The target is a DUF3168 domain-containing protein.

Target sequence: MSIAAIRQGLGANLGTIRGLRVAETIPDQVNPPQAVVALQSVTYDGALRGGLTTYSFMVTLIVGRASERTAQRILDGYISPGDGAIKNAIESDKTLGGSCYDVRVEAMSSVGSLTIGEVNYLAADFTVTVYGN

Starting nanobody, numbered sequentially along the chain: QVQLVESGGGLVQAGGSLRLSCAASGSISSIIFMGWYRQAPGKQRELVATILSDGNIIYADSVKGRFTISRDNAKNTVYLQMNSLKPEDTAVYYCRHAFYDGSNIFGYWGQGTQVTVSS

Here is the predicted structure of the unmutated complex.
């Protein structure tokens, strides 16, 4: 089981959402709506057990320019439960293409602006936990 | 745009065999993984078999030794050979395909094909 396979599985689940672009790093040119999948931390087993590793990822969703009236409405669709929602897409295959045991979207942890170059975008972060070995 | 077309499902007696095929059409640059999932009535969709981008193959414990996944890269097609079928294998089988187009990652599900195993 590899971190690359887990990241690709997260990307493939997000990539089922029509119109959403999914990247592994913030690209030179942002094309909203766009999601970026980033590993945050790895928690290895303690002394009591082997064979379980927990991966914490952050999915940053970049919706559109922060000044656009429709950006908040679009963001609400990604946050709300239902078709096209980030949580539903990530959890639609809990094995992430066979790369892990389970995945859970823990929270949408923040909403705010993200400055890339001189442009401010409306963005939201989703905290994702992956259980593997 | 990519479309996935499953075929090969049907009704078979316990102990029999079926071969499922899933052909991907459209513009495909780089395959990340291909696989088969199934969903029985009243149950969640579960992984059956997948071929990962590094070539490693994962099988569900319930099908190991009975099912074999393979691929034909020239035809963008993944196969599932199902032998020694049991009534418990009755489900709708879904093909899944993930690929990278040079910039973005995409994931697609097929429409599903029914497999029914009678005792």
């Amino acid at each position: 089981m590899s971190i690359a396979a887990i990241r690709q599985g997260l990307g493939a689940n997000l990539g089922t959402i029509r119109g959403l672009r999914v990247a592994e790093t913030i690209p030179d040119q942002v094309n909203p709506p766009q999601a970026v999948v980033a590993l945050q931390s790895v928690t290895y087993d303690g002394a009591l057990r082997g064979g379980l590793t927990t991966y914490s990822f952050m999915v940053t969703l970049i919706v559109g320019r922060a000044s656009e009236r429709t950006a908040q409405r679009i963001l609400d669709g990604y946050i709300s439960p239902g078709d096209g929602a980030i949580k539903n897409a990530i959890e639609s295959d809990k094995t992430l293409g066979g790369s892990c045991y389970d995945v859970r979207v823990e929270a949408m942890s923040s909403v705010g602006s993200l400055t890339i170059g001189e442009v401010n975008y409306l963005a939201a972060d989703f905290t994702v936990t992956v259980y593997g070995n | 745009q990519v479309q996935l077309v499953e075929s090969g499902g049907g009704l078979v007696q316990a102990g029999g065999s079926l071969r499922l095929s899933c052909a991907a059409s459209g513009s495909i640059s780089s395959i990340i993984f291909m696989g088969w999932y199934r969903q029985a009535p009243g149950k969640q969709r579960e992984l059956v078999a997948t071929i990962l981008s590094d070539g490693n193959i994962i099988y569900a414990d319930s099908v190991k030794g009975r099912f074999t996944i393979s691929r034909d890269n020239a035809k963008n097609t993944v196969y599932l050979q199902m032998n020694s079928l049991k009534p418990e294998d009755t489900a709708v089988y879904y093909c899944r395909h993930a690929f990278y187009d040079g910039s973005n990652i995409f994931g697609y599900w097929g429409q599903g094909t029914q497999v029914t195993v009678s005792s």

All structures and effects described here are computed predictions, untested by experiment.

## Trial 1: I105->V

For binding to the target, I105->V is predicted to be highly detrimental. In the starting design, this CDR3 isoleucine rests against target G11, A12 and E24, and its backbone hydrogen-bonds to that of target V22. With valine, no reliable binding pose emerges, which suggests that the extra carbon helps seat the loop. The starting design remains the reference.

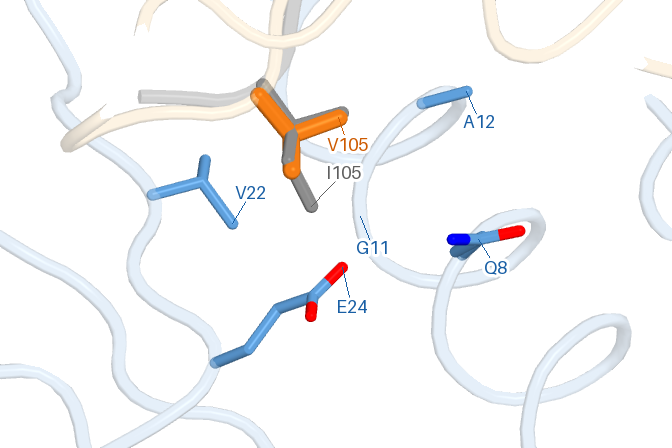
I105->V beside target G11, A12, V22 and E24, with the old side chain gray, the new one orange and target residues blue. Only one of the repeated predictions is pictured each time, with dashes for its possible hydrogen bonds; some don't hold up in repeat predictions, and the text doesn't count them.

## Trial 2: L52->F/N104->Y

Introduced into the binder, L52->F/N104->Y improves predicted affinity and becomes the reference. In CDR2, L52 only grazes target G97, whereas phenylalanine lies against target A5. In CDR3, tyrosine trades asparagine's hydrogen bond to the target V22 backbone for one to N31, and extends packing from R21 to V22 and A23.

Elsewhere, binder T50 and I58 settle against target G97 and G98, while a few contacts lapse, including the bond from binder S53 to target Q8. The rings plausibly bury more surface, but this trial cannot divide the credit.

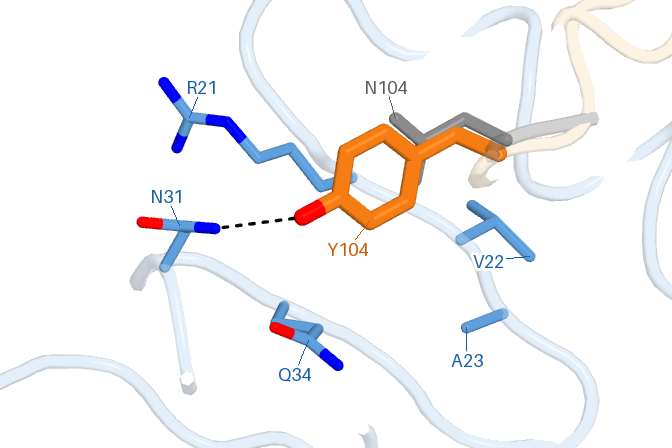
N104->Y with target R21, V22, A23 and N31.

## Trial 3: G107->A

The modelled grip of the G107->A variant loosens sharply. The backbone hydrogen bond between this CDR3 position and target G15 disappears, and the new methyl group meets target A12. Fresh contacts from binder L47 and R96 do not compensate. Glycine probably lets the backbone approach the target helix more closely than any side chain allows.

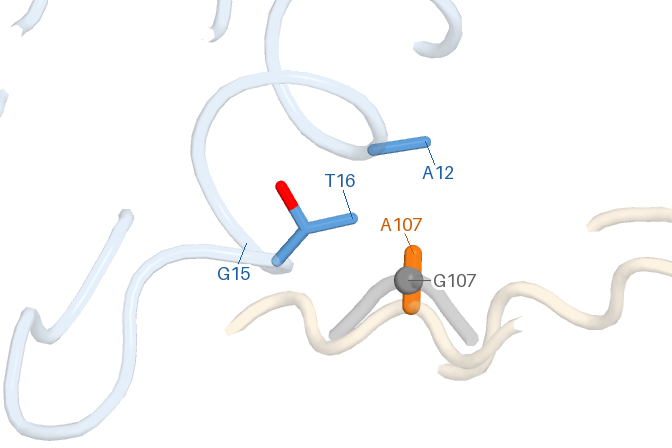
G107->A with target A12, G15 and T16.

## Trial 4: F52->V/G107->K

Once F52->V/G107->K is made, the predicted interaction is severely undermined. The swaps remove the ring on target A5 and the glycine bonded to target G15, and the binder can no longer be placed with confidence. Given the alanine result, lysine is the likelier cause, though valine is not tested alone.

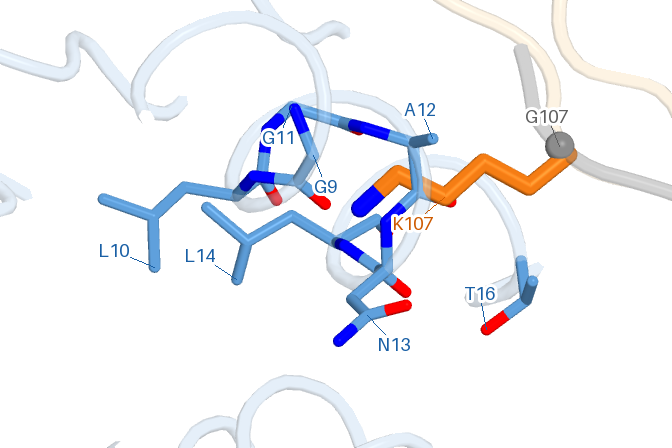
G107->K laid onto the reference pose, near target G11, A12, N13 and T16.

## Trial 5: R96->N/G107->H

Under R96->N/G107->H, binding is expected to be far worse. In the reference, binder R96 forms a salt bridge with target D93 and a hydrogen bond with target N13. Asparagine lacks arginine's charge and reach, while histidine adds bulk near the helix. Either could explain why no dependable complex is found.

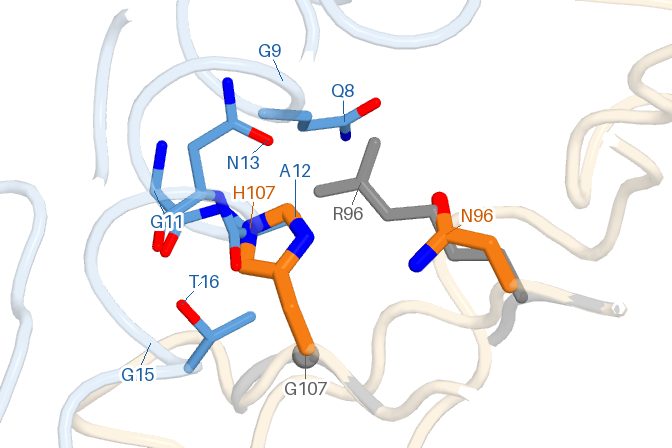
R96->N/G107->H overlaid on the reference pose, with target A12, N13, G15 and T16.

## Trial 6: G107->P

For predicted binding, G107->P is strongly detrimental. The variant has no convincing pose in which to read contacts. Proline restricts the backbone and lacks an amide hydrogen, so it is probably ill suited to keeping glycine's bond with target G15.

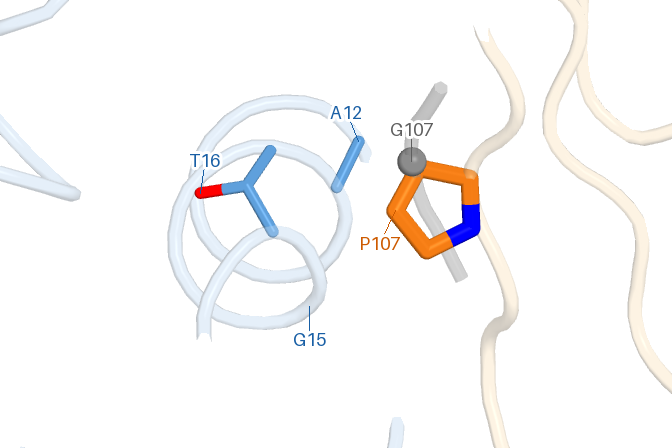
G107->P beside target A12, G15 and T16.

## Trial 7: Y104->F/G107->V

Introducing Y104->F/G107->V gives a computed affinity that is badly compromised. Phenylalanine lacks the hydroxyl that can bond to target N31, and valine puts a branched side chain near target G15. The binding mode becomes uncertain. Losing glycine could account for that by itself, so the hydroxyl's value stays unresolved.

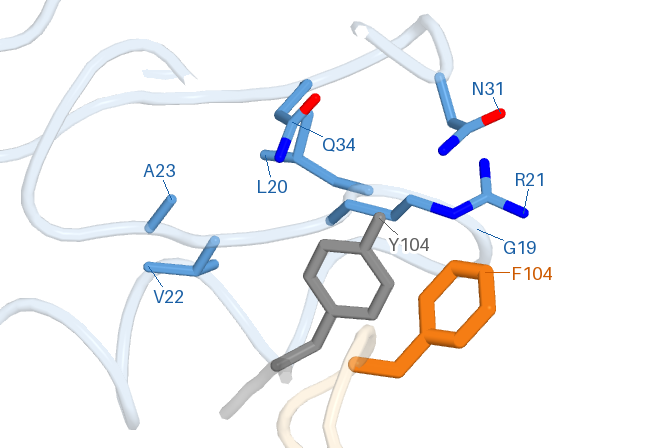
Y104->F with target R21, V22, A23 and N31.

## Trial 8: I32->S

The predicted grip of the I32->S variant tightens, and it becomes the reference. In CDR1, isoleucine leans on target Q8, whereas serine hydrogen-bonds to it. Binder F33 also gains packing on target Q8 and G9, and binder Y100 gains a hydrogen bond to target E24. A small polar residue suits the glutamine and may leave the neighbouring ring room to settle on the helix.

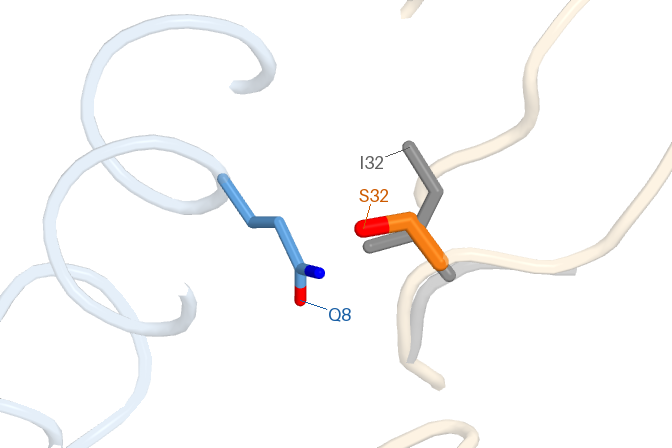
I32->S next to target Q8.

## Trial 9: T50->S/I58->T

Once T50->S/I58->T is made, the modelled interaction is weakened. Serine keeps threonine's hydrogen bond to the target G97 backbone but loses its packing there. Binder T58 still touches target G98 and adds a bond to its backbone. Binder F52 gains contact with target G97, but binder F33 leaves target Q8 and G9. The added polar contact apparently does not repay the lost packing, although neither swap is isolated.

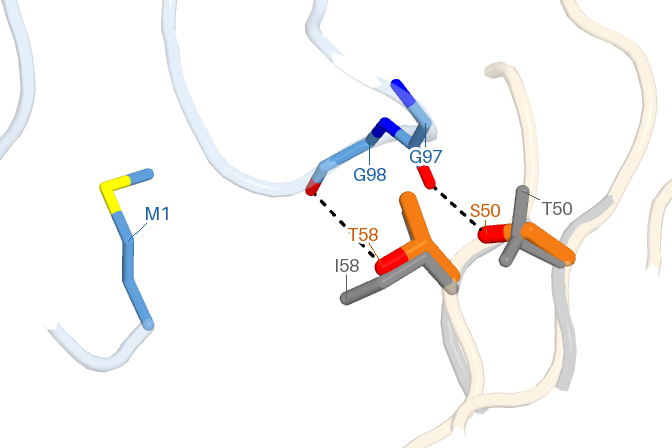
T50->S/I58->T with target M1, G97 and G98.

## Trial 10: A98->V/G107->R

Under A98->V/G107->R, predicted binding is much worse. Binder A98 only brushes target A12 in the reference, while binder G107 bonds to target G15. Enlarging both leaves no trustworthy pose. This fits crowding at position 107 and says little about valine at 98.

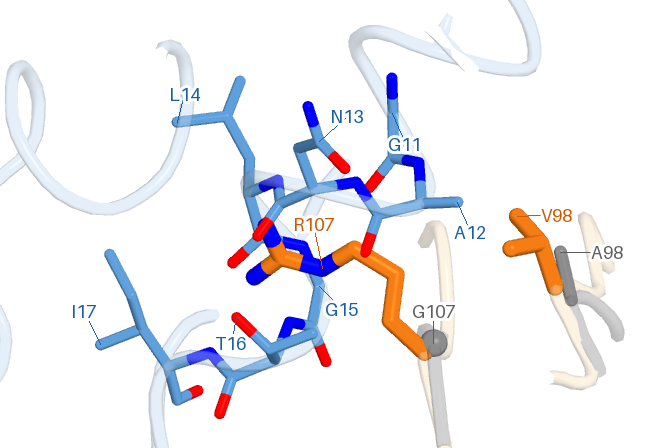
A98->V/G107->R placed on the reference pose, near target A12, N13, G15 and T16.

## Trial 11: R96->E

For binding to the target, R96->E is computed to be very detrimental. Glutamate puts a negative charge where arginine pairs with target D93 and bonds to N13, and no well-defined complex results. Loss of those links, perhaps with repulsion from D93, is the likely cause. Here the importance of arginine shows with binder G107 intact.

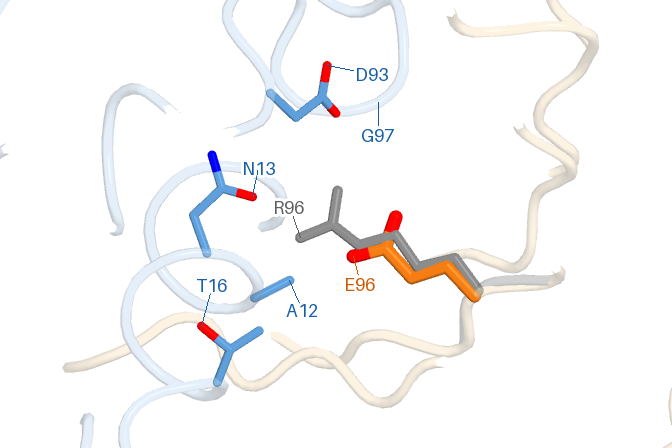
R96->E laid onto the reference pose, with target N13 and D93.

## Trial 12: Y104->I

Introduced into the binder, Y104->I compromises predicted affinity. Isoleucine retains contact with target R21 and V22 but gives up A23 and the hydrogen bond to N31. Hydrophobic character alone seems insufficient without tyrosine's reach and polar tip.

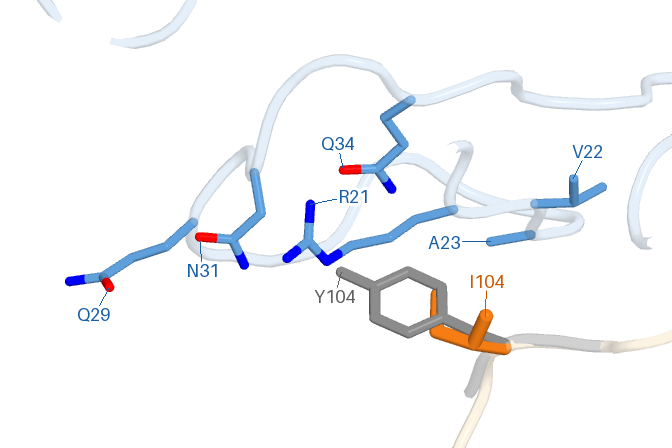
Y104->I among target R21, V22, A23 and N31.

## Trial 13: Y104->N

The grip of the Y104->N variant is expected to loosen. The restored asparagine touches target R21 and V22 and hydrogen-bonds to Q34 and the V22 backbone, yet misses A23 and N31. This reversion isolates a benefit of tyrosine, probably from its broader coverage, which other hydrogen bonds do not replace.

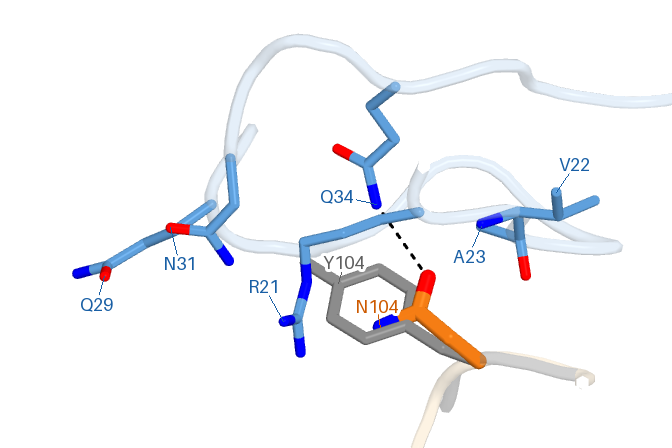
Y104->N with target R21, V22, A23, N31 and Q34.

## Trial 14: F99->V/S103->G

Once F99->V/S103->G is made, the predicted interaction is strengthened, and both swaps join the reference. Binder position 99 has no persistent target contact before or after, and position 103 only skims the surface around target V22 and A23. Binder L47 gains packing on target G97, while binder S32 loses its bond to target Q8. These contacts do not explain the gain, and neither swap is tested alone.

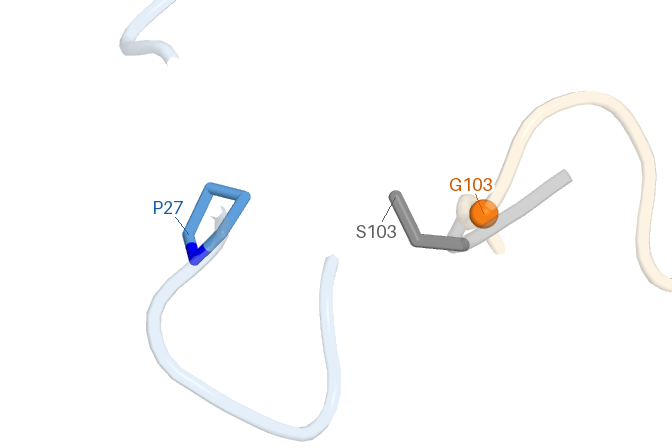
S103->G near target P27.

## Trial 15: F52->K/Y104->N

Under F52->K/Y104->N, modelled binding is worse. Lysine exchanges the ring's contact with target A5 for a hydrogen bond to the target G97 backbone. Asparagine again reaches target Q34 but loses A23 and N31, and binder F33 shifts from target Q8 and G9 to G97. Since Y104->N is unfavorable by itself, lysine's contribution is unclear.

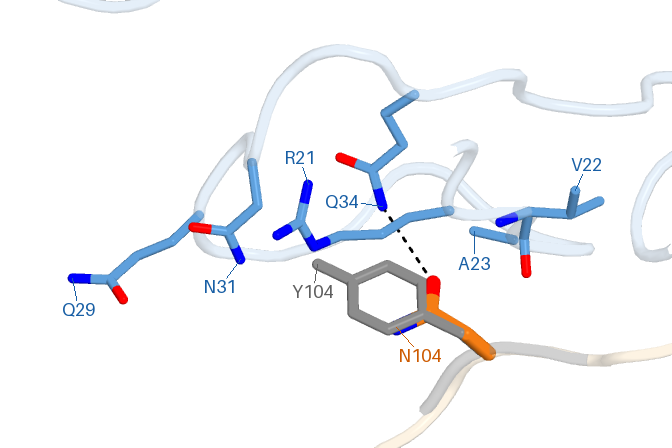
Y104->N beside target R21, V22, A23, N31 and Q34.

## What the predictions favor

The best design carries I32->S/L52->F/F99->V/S103->G/N104->Y and is predicted to bind far better than the start, with a confidently modelled interface.

Final sequence: QVQLVESGGGLVQAGGSLRLSCAASGSISSISFMGWYRQAPGKQRELVATIFSDGNIIYADSVKGRFTISRDNAKNTVYLQMNSLKPEDTAVYYCRHAVYDGGYIFGYWGQGTQVTVSS

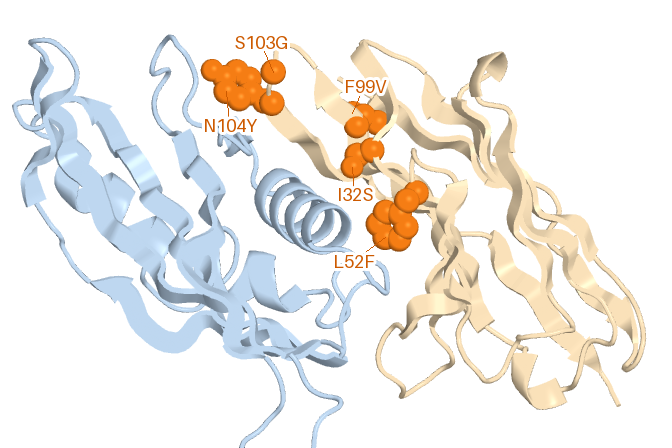
The final complex, with the target pale blue, the binder pale orange and side chains that differ from the start as orange spheres.

The predictions favor an interface anchored by CDR3: arginine at 96 for target D93 and N13, isoleucine at 105 against the helix with its backbone paired to target V22, and glycine at 107 bonded to target G15. At 104 they prefer tyrosine, which spans target R21 to A23 and reaches N31.

Around this core, the favored design has a small polar residue at 32, aromatic F33 and F52 on the target helix, and T50 and I58 against target G97 and G98. Binder Y37 and Y100 bond to target D93 and E24 respectively, though neither is varied. Binder V99 and G103 are favored as a pair, for unclear reasons.

The predictions argue against any side chain at 107, charge reversal at 96 and shortening at 105. They also disfavor giving up packing for new hydrogen bonds, whether at 104 or at 50 and 58 together.